Mutating an antibody Fv against a YceI-like protein

The target was a lipid/polyisoprenoid-binding YceI-like domain-containing protein from unclassified Deltaproteobacteria.

Target sequence: MKKTRVFWGIAILIVTSSCFHGRSSSGVVGYRGQTVFLKKDLSYKVGVLPKEWRVLKTPVKAAAFHNDGSHATISTDAFCGASFEDLPLKTLTGHLFAGTSKHNVIKEDEFSLDGRGALRTISTGTVDGIALKFDSVVVKKNNCTFDFIYISPPENYDGGVADFENFYIGFSF

Starting Fv, numbered sequentially along each chain: VH: EVKLQESGPSLVKPSQTLSLTCSVTGDSITDMWLSWIRQFPGNRLEYMGFVSSSGTTNYNPSLKSRISITRDTSKNQYYLDLNSVTTEDTAVYYCANLDKGYWGQGTTVTVSS VL: DIELTQSPATLSVTPGNSVSISCRASQSASGYSFIDFLFWYQQKSHESPRLLIKYANRLQSGIPSRFSGSGSGTDFTLSINSVETEDLAVYFCQQEHDNLYTFGGGTKLEIK

The two are predicted to dock like this:
Amino acid sequence: MKKTRVFWGIAILIVTSSCFHGRSSSGVVGYRGQTVFLKKDLSYKVGVLPKEWRVLKTPVKAAAFHNDGSHATISTDAFCGASFEDLPLKTLTGHLFAGTSKHNVIKEDEFSLDGRGALRTISTGTVDGIALKFDSVVVKKNNCTFDFIYISPPENYDGGVADFENFYIGFSF
Amino acid sequence: EVKLQESGPSLVKPSQTLSLTCSVTGDSITDMWLSWIRQFPGNRLEYMGFVSSSGTTNYNPSLKSRISITRDTSKNQYYLDLNSVTTEDTAVYYCANLDKGYWGQGTTVTVSS
Amino acid sequence: DIELTQSPATLSVTPGNSVSISCRASQSASGYSFIDFLFWYQQKSHESPRLLIKYANRLQSGIPSRFSGSGSGTDFTLSINSVETEDLAVYFCQQEHDNLYTFGGGTKLEIK
């Protein structure tokens, strides 16, 4: 029960940011070969993940990957065209954590990604009383907002963060 | 295709302010990240500063009292002001987006009386 | 502050041979990133620098595969396999850490 709730809570956090946030639905329609496919024949590149990260079949069309050994999830989503909101990166980041209690930012770094400003946020919080550590990157490019999220139990964060870094630094749109 | 192009005076007198413009075509600079880099005679490259997509600036500590980097999103331009120049500020000045590998052609500025 | 030391300052090579250029950082990056923010540039005479390698070992799009990057932490290498006459240039490494950007002193590659 609790392990199932933690898994669904992590998946719901990723998925409900798209579905239950009340914003437009995810534009992701598929993932293949480091390419995330979007509606209207758009696509973007991401970095390689090791084989330990398996693709999740989620009810929402985000690209999501799970490491069964660490109980961590990496995901990415995009909001383009009519679903694009030209908001500050910090505001867009805040939207990702709407379902999180006791959200506490540990570190926040602005950096350049694919020629655009990006915001990386490392934080902690709880979902249904379960402590989690988060690492997120948000970037806007060509009337799209892109997010990258790494969620793990706090004790497992260090084991997957390099994989997450390789994943988002491969971003190209 | 994104293109960067520097413009400004080629000769500036000591103690004056060096003012350069970086014009961007092929995309909007609203969410862009831009650095200014200079290259001295003898090939040494020096980072001068950047302006982030949020408008936040960061300057090389060796220049921070003399440098200002600004932008005008309506003109799609970035600006560099370097105050109180000396002959040691003679260099080729570049605007660049370093992680994408976009560099302007560079503009040579000589500081001489 | 991170200082970058490139070696050698000058290389002379016969076309078809291979070369390596070293870049050494005075300190490694902080523990929040396992990715080396180390970049390699080529600059031909009267041209702007051209990005070759990103993140120590990722070849930039459009760059010939004879160029490669390796290393981690404080020690990095640019390799050029089977040097061509068009590779005559000055090569720079560049590192970013906490928004501080540092360039190496450059390595001039001469063709015999």
């Amino acid at each position: 029960m609790k392990k199932t709730r933690v898994f669904w809570g992590i998946a719901i956090l990723i998925v409900t940011s798209s579905c239950f946030h009340g914003r437009s639905s995810s534009g992701v329609v598929g993932y293949r070969g480091q390419t995330v496919f979007l509606k209207k024949d758009l696509s973007y590149k991401v970095g390689v993940l090791p084989k330990e990260w398996r693709v999740l079949k989620t009810p929402v069309k985000a690209a999501a990957f799970h490491n069964d050994g660490s109980h961590a999830t990496i995901s990415t989503d995009a909001f383009c065209g009519a679903s694009f909101e030209d908001l500050p990166l910090k505001t867009l980041t805040g939207h990702l954590f709407a379902g999180t209690s006791k959200h506490n930012v540990i570190k926040e770094d602005e950096f350049s990604l694919d020629g655009r400003g990006a915001l990386r946020t490392i934080s902690t919080g709880t979902v249904d009383g379960i402590a989690l550590k988060f690492d997120s990157v948000v970037v806007k490019k060509n009337n799209c907002t892109f997010d990258f999220i790494y969620i793990s139990p706090p004790e497992n964060y260090d084991g997957g963060v390099a994989d997450f870094e390789n994943f988002y630094i491969g971003f190209s749109f | 295709e994104v293109k960067l192009q520097e413009s400004g005076p080629s000769l500036v007198k000591p103690s004056q302010t060096l003012s350069l413009t970086c014009s961007v075509t092929g995309d909007s600079i609203t969410d862009m990240w831009l650095s200014w880099i200079r290259q001295f005679p003898g090939n040494r490259l020096e980072y001068m500063g950047f302006v982030s997509s949020s408008g936040t600036t960061n300057y090389n500590p060796s220049l921070k009292s003399r440098i200002s980097i600004t932008r005008d999103t309506s003109k799609n331009q970035y600006y560099l002001d370097l105050n109180s120049v000396t002959t040691e500020d003679t260099a080729v000045y570049y605007c660049a987006n370093l992680d994408k590998g976009y560099w302007g052609q560079g503009t040579t500025v000589t500081v001489s009386s | 502050d991170i200082e970058l030391t490139q070696s050698p300052a000058t290389l002379s090579v016969t076309p078809g041979n291979s070369v390596s250029i070293s870049c050494r950082a005075s300190q490694s990056a902080s523990g929040y990133s396992f990715i080396d923010f180390l970049f390699w540039y080529q600059q031909k005479s009267h041209e702007s620098p051209r990005l070759l390698i990103k993140y120590a070992n990722r070849l930039q799009s459009g760059i010939p595969s004879r160029f490669s990057g390796s290393g981690s932490g404080t020690d990095f290498t640019l390799s050029i396999n089977s040097v061509e006459t068009e590779d005559l240039a000055v090569y720079f490494c560049q590192q970013e850490h906490d928004n501080l950007y540092t360039f190496g002193g450059g390595t001039k590659l001469e063709i015999k």

All structures and binding effects described here came from computation alone, not from measurement.

The first mutant was light-chain S33N, in CDR-L1, where the serine hydrogen-bonded to E165 on a target helix. Given this mutation, the Fv was expected to fall far short of the working design, at this point the starting Fv, in binding the target. The complex could not be modelled reliably, leaving no new contacts to inspect. Asparagine can also donate hydrogen bonds, but its amide is bulkier and reaches farther than a hydroxyl, so it may have fitted poorly against the helix.

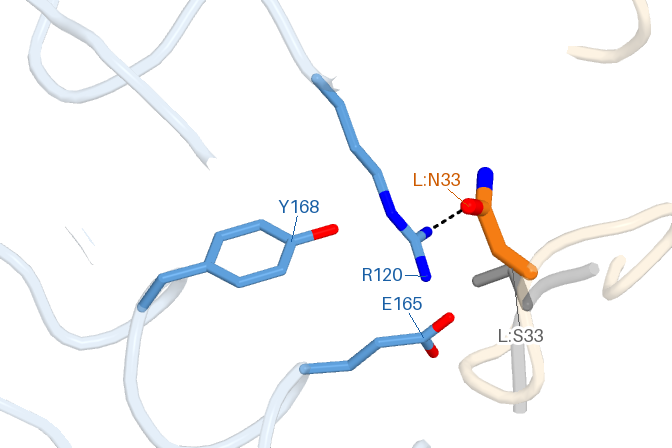
Light-chain S33N near target R120, E165 and Y168, with the old side chain gray, the new one orange and target residues blue. Throughout, dashed lines are the polar contacts of just the one model drawn; the discussion ignores those that don't recur across predictions.

Heavy-chain S54R changed a CDR-H2 serine that hydrogen-bonded, through both backbone and side chain, to E110 on a target strand. By the model's reckoning, the mutant was a far weaker binder than the working design. No trustworthy placement on the target emerged. An arginine beside a glutamate looks attractive, but the serine held E110 at short range, and a long side chain probably could not keep that geometry.

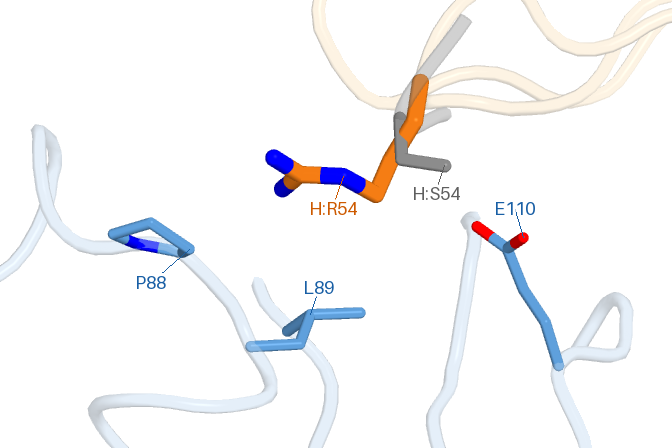
Heavy-chain S54R with target P88, L89 and E110.

Light-chain Y55V replaced a CDR-L2 tyrosine that lay against I169 on the target helix. With valine there, the complex was predicted to be much less stable than that of the working design. Its arrangement was too uncertain to interpret. Valine is hydrophobic but short, and it presumably could not cover the isoleucine as the ring had.

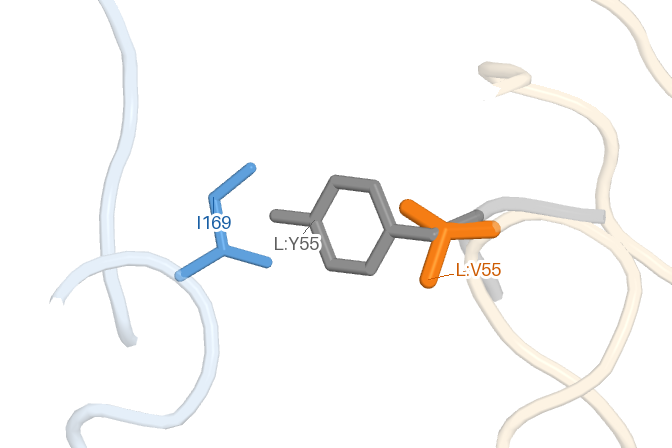
Light-chain Y55V with target I169.

The next mutant paired heavy-chain D99R with light-chain Y55W. The CDR-H3 aspartate rested on target S112 and hydrogen-bonded to it and to the backbone of the D114–G115 loop, while the tyrosine covered I169. The predicted effect was much weaker binding than the working design's. There was no dependable model of the complex. Arginine cannot accept hydrogen bonds as a carboxylate does, and tryptophan may have crowded the helix, but the blame could not be divided between them.

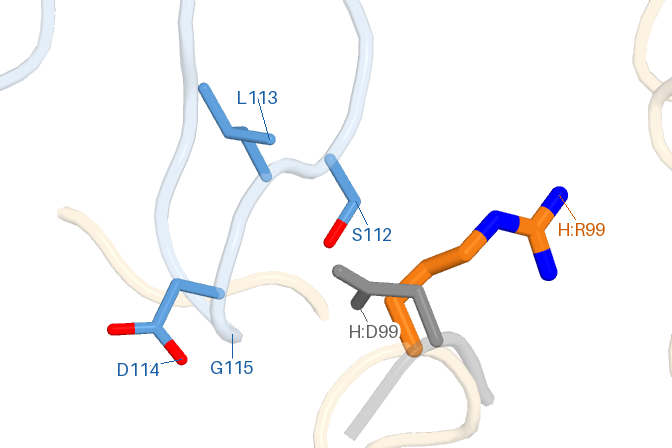
Heavy-chain D99R with target S112, L113, D114 and G115.

Heavy-chain D31F and D99F were combined with light-chain D98N. In CDR-H1, D31 lay against target K140 in a salt bridge, made a backbone hydrogen bond to G117 and sat near the like-charged D86. Heavy-chain D99 held S112 and the adjoining loop, and light-chain D98, in CDR-L3, had no lasting contact. The computed outcome was a strongly destabilized complex relative to the working design. The Fv found no convincing position on the target. Putting phenyl rings in place of carboxylates with polar partners was a plausible cause, though no mutation was isolated.

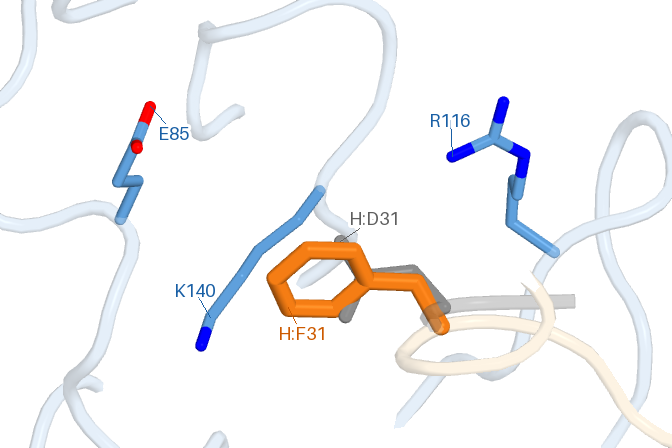
Heavy-chain D31F with target E85, R116 and K140.

Light-chain Y55F removed only the hydroxyl from the ring that met target I169. Given this change, the mutant was expected to fall short of the working design in binding. The phenylalanine still touched I169, while elsewhere heavy-chain D99 lost its hydrogen bond to the G115 backbone. The penalty was milder than with valine, suggesting that the ring supplied much of what this position needed. The contacts did not explain why the hydroxyl mattered. The starting Fv remained the working design.

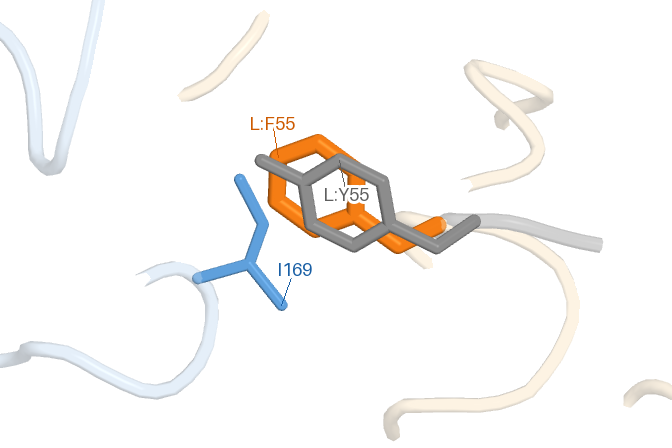
Light-chain Y55F with target I169.

Heavy-chain D27W came with light-chain Y32P. The CDR-H1 aspartate formed a salt bridge with target R116, and the CDR-L1 tyrosine only grazed K107, R120 and E165. The model rated the mutant a weaker binder than the working design. The tryptophan lay against G115 and R116, and the proline merely brushed E165. Heavy-chain D31 switched its salt bridge from K140 to R116 and moved away from D86, and light-chain I35 reached Y168. Losing the D27 charge pair could have been responsible, as could a proline constraining CDR-L1.

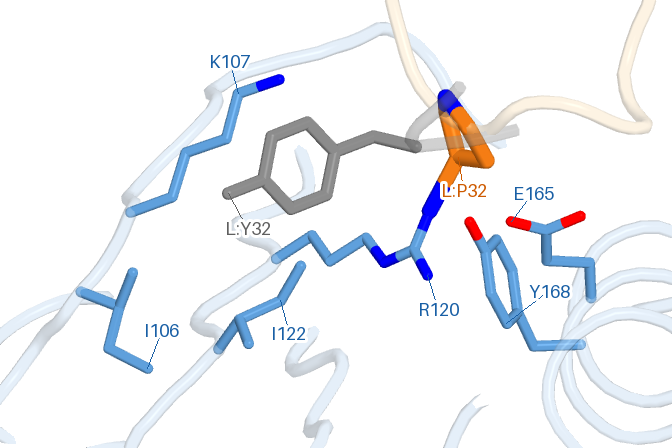
Light-chain Y32P with target I106, K107, R120, I122, E165 and Y168.

Light-chain F34K altered a CDR-L1 residue that leaned on target V161 and A162 and hydrogen-bonded through its backbone to E165. With lysine there, the complex was predicted to be more stable, and this mutant became the working design. The lysine kept those contacts and also lay along E165. Its aliphatic stem could apparently stand in for the ring, and its positive charge probably suited the acidic surroundings, although no salt bridge was seen.

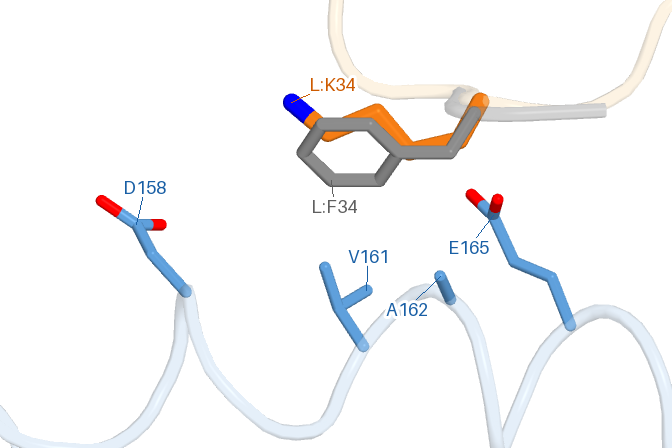
Light-chain F34K with target D158, V161, A162 and E165.

Heavy-chain T30K and N58G, in CDR-H1 and CDR-H2, changed residues that had no persistent contact with the target. Their predicted effect was stronger binding than the working design's, and both were carried forward. K30 formed a salt bridge with D86 on a target helix, despite coming near the like-charged K140. Heavy-chain D31 settled against K140, and G58 stayed clear of the target. The new charge pair was the most obvious explanation, but a contribution from the glycine could not be excluded.

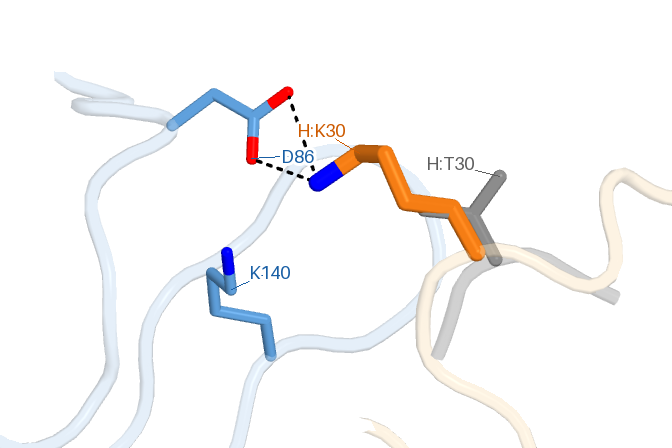
Heavy-chain T30K with target D86 and K140.

Light-chain Y32W, S33T and N99H were made together. In the working design, Y32 now rested on target K107 and I122, S33 only skimmed R120 and E165, and N99, in CDR-L3, just reached E110. The computed outcome was a more stable complex, so this became the working design. W32 spread across K107, D109, R120 and I122, T33 hydrogen-bonded to E165, and H99 hydrogen-bonded to the E110 backbone. Heavy-chain W33 also gained a backbone hydrogen bond to G115. The broad indole probably covered the strand surface better, and threonine, unlike asparagine, retained a short-reaching hydroxyl. No mutation could be credited individually.

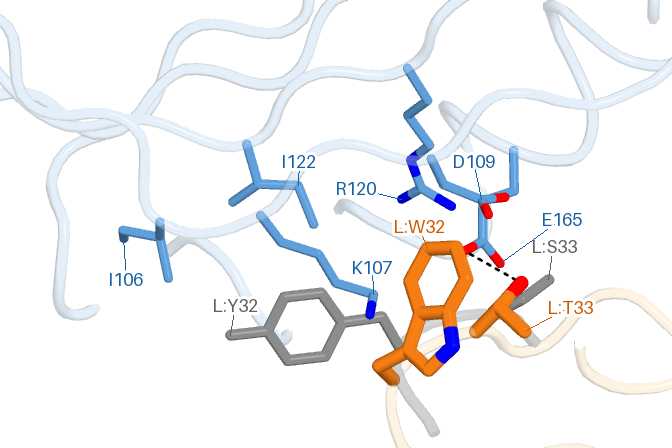
Light-chain Y32W and S33T with target I106, K107, D109, R120, I122 and E165.

Heavy-chain L34W, in CDR-H1, was joined by light-chain S30K and Y101R, in CDR-L1 and CDR-L3. None of the original residues engaged the target consistently. Given these mutations, the Fv was expected to roughly equal the working design in binding, and they were not kept. The replacements also stayed off the target. Within the heavy chain, W33 traded its hydrogen bond to G115 for one to the F111 backbone, S53 bonded to E110, D99 leaned on G115, and D31 let go of K140. These shifts may have cancelled out.

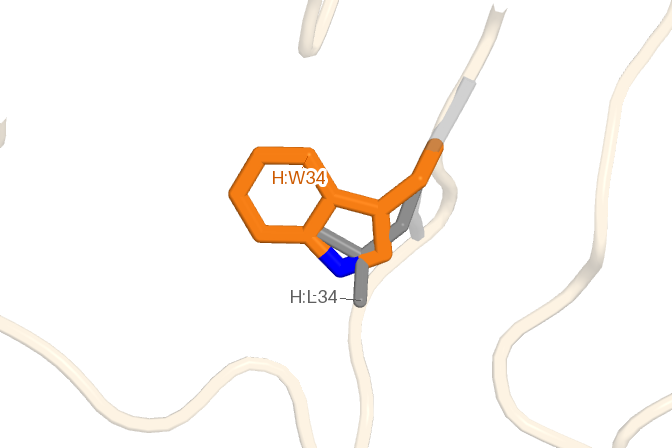
Heavy-chain L34W, with no target residue near enough to be drawn.

Heavy-chain T56S was paired with light-chain Y101R. The CDR-H2 threonine lightly touched target E110, and the tyrosine had no steady partner. By the model's reckoning, this was about as good a binder as the working design, which was retained. S56 hydrogen-bonded to E110, R101 remained out of contact, and light-chain H99 picked up D109 and F111. Heavy-chain D99 shifted its packing from S112 to D114 and lost its hydrogen bonds to the loop backbone, perhaps offsetting the gains.

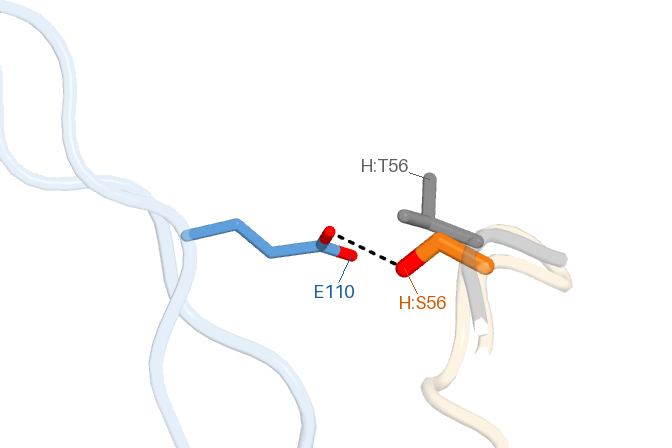
Heavy-chain T56S with target E110.

Light-chain S30K was then tried alone, at a position with no regular target contact. With the lysine, the complex was predicted to be about as stable as before, and the working design stood. K30 found no partner, while in the same chain H99 gained a hydrogen bond to D109 and T33 lost its bond to E165. Added positive charge seemed to offer little without an acidic residue within reach.

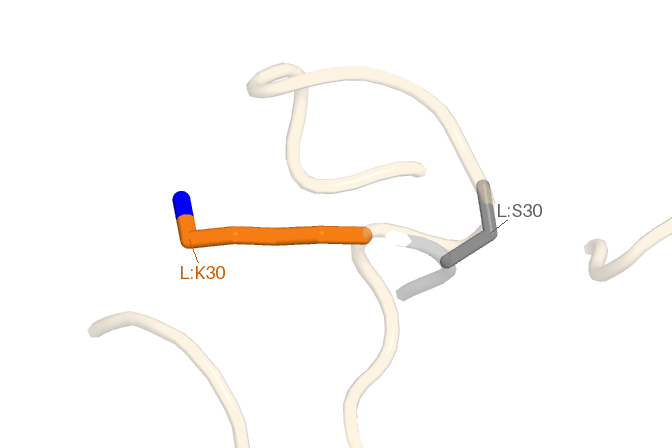
Light-chain S30K, with the old binder laid onto the new pose and no target residue near enough to be drawn.

Heavy-chain T56S and light-chain Y101R were next combined with light-chain Q60H, near CDR-L2. Of the old residues, only T56 approached the target, brushing E110. Predicted binding was neither appreciably stronger nor weaker, so the working design was unchanged. H60 and R101 made no stable contact, and this time S56 only grazed E110, suggesting that its earlier hydrogen bond was marginal. Light-chain H99 again gained D109 and F111, and light-chain T33 released E165. Heavy-chain D99 again lay against D114 while losing its bonds to the loop backbone.

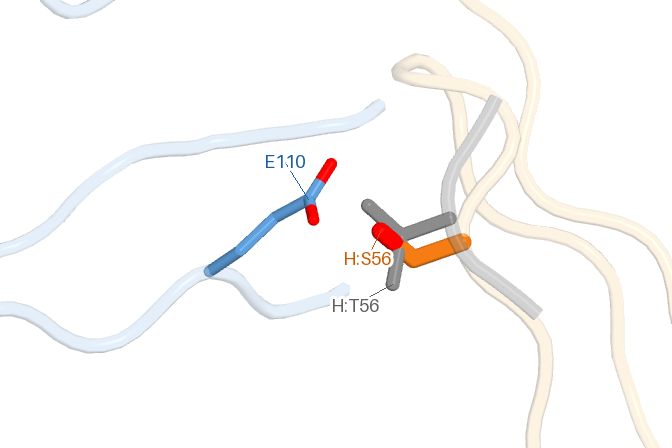
Heavy-chain T56S beside target E110.

Heavy-chain D99L replaced the aspartate that bonded to target S112 and the D114–G115 backbone with a nonpolar residue of similar shape. The computed outcome was a less stable complex than that of the working design, and the mutation was dropped. Leucine still touched S112 but could make none of the side-chain hydrogen bonds. In the light chain, H99 gained contact with F111 and T33 lost its bond to E165. Because the T33 and loop-backbone bonds had also vanished in neutral mutants, losing the S112 hydrogen bond, or polarity at this site generally, was the likelier cause. That reading also fitted the arginine and phenylalanine mutants.

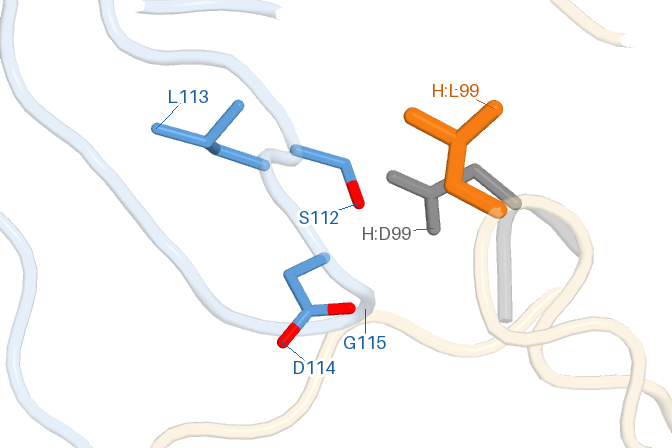
Heavy-chain D99L with target S112, L113, D114 and G115.

The best design overall carried heavy-chain T30K and N58G with light-chain Y32W, S33T, F34K and N99H. It was predicted to bind far better than the starting Fv, and its interface was modelled with confidence.

Final sequence: VH: EVKLQESGPSLVKPSQTLSLTCSVTGDSIKDMWLSWIRQFPGNRLEYMGFVSSSGTTGYNPSLKSRISITRDTSKNQYYLDLNSVTTEDTAVYYCANLDKGYWGQGTTVTVSS VL: DIELTQSPATLSVTPGNSVSISCRASQSASGWTKIDFLFWYQQKSHESPRLLIKYANRLQSGIPSRFSGSGSGTDFTLSINSVETEDLAVYFCQQEHDHLYTFGGGTKLEIK

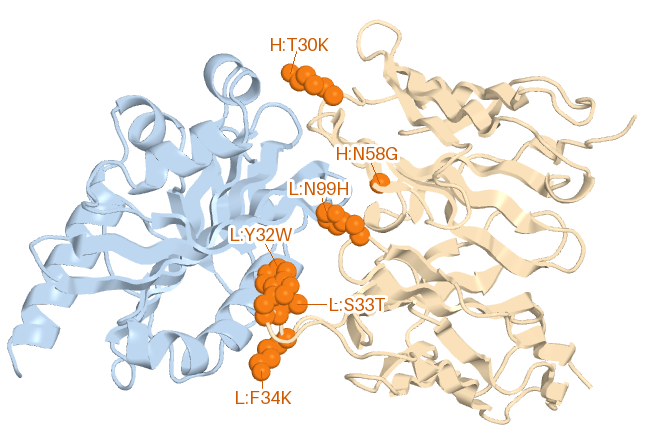
The whole final complex, with the target pale blue, the binder pale orange and side chains that differ from the start shown as orange spheres.

Along the target's E110–G117 stretch, the predictions favored close polar contacts from the heavy chain: small hydroxyls at S52 and S54 for E110, N97 for the G115 backbone, and a carboxylate at D99 for S112 and the loop. Heavy-chain W33 lay across E110, F111 and S112, and light-chain H99 bonded to the E110 backbone. Around them, heavy-chain D27, K30, D31 and K100 offered opposite charges to target R116, D86, K140 and D114, respectively, though these pairs were not tested singly.

From the light chain, the predictions favored a broad aromatic at position 32 over target K107, D109, R120 and I122, and a small hydroxyl at 33 and lysine at 34 beside E165. Farther along that helix, light-chain I35 and Y55 covered I169, and R58 bonded to N166. The predictions disfavored asparagine at light-chain 33, valine or phenylalanine at light-chain 55, arginine at heavy-chain 54, and giving up the aspartate at heavy-chain 99. Mutants whose new side chains all stayed out of the target's reach brought no predicted gain.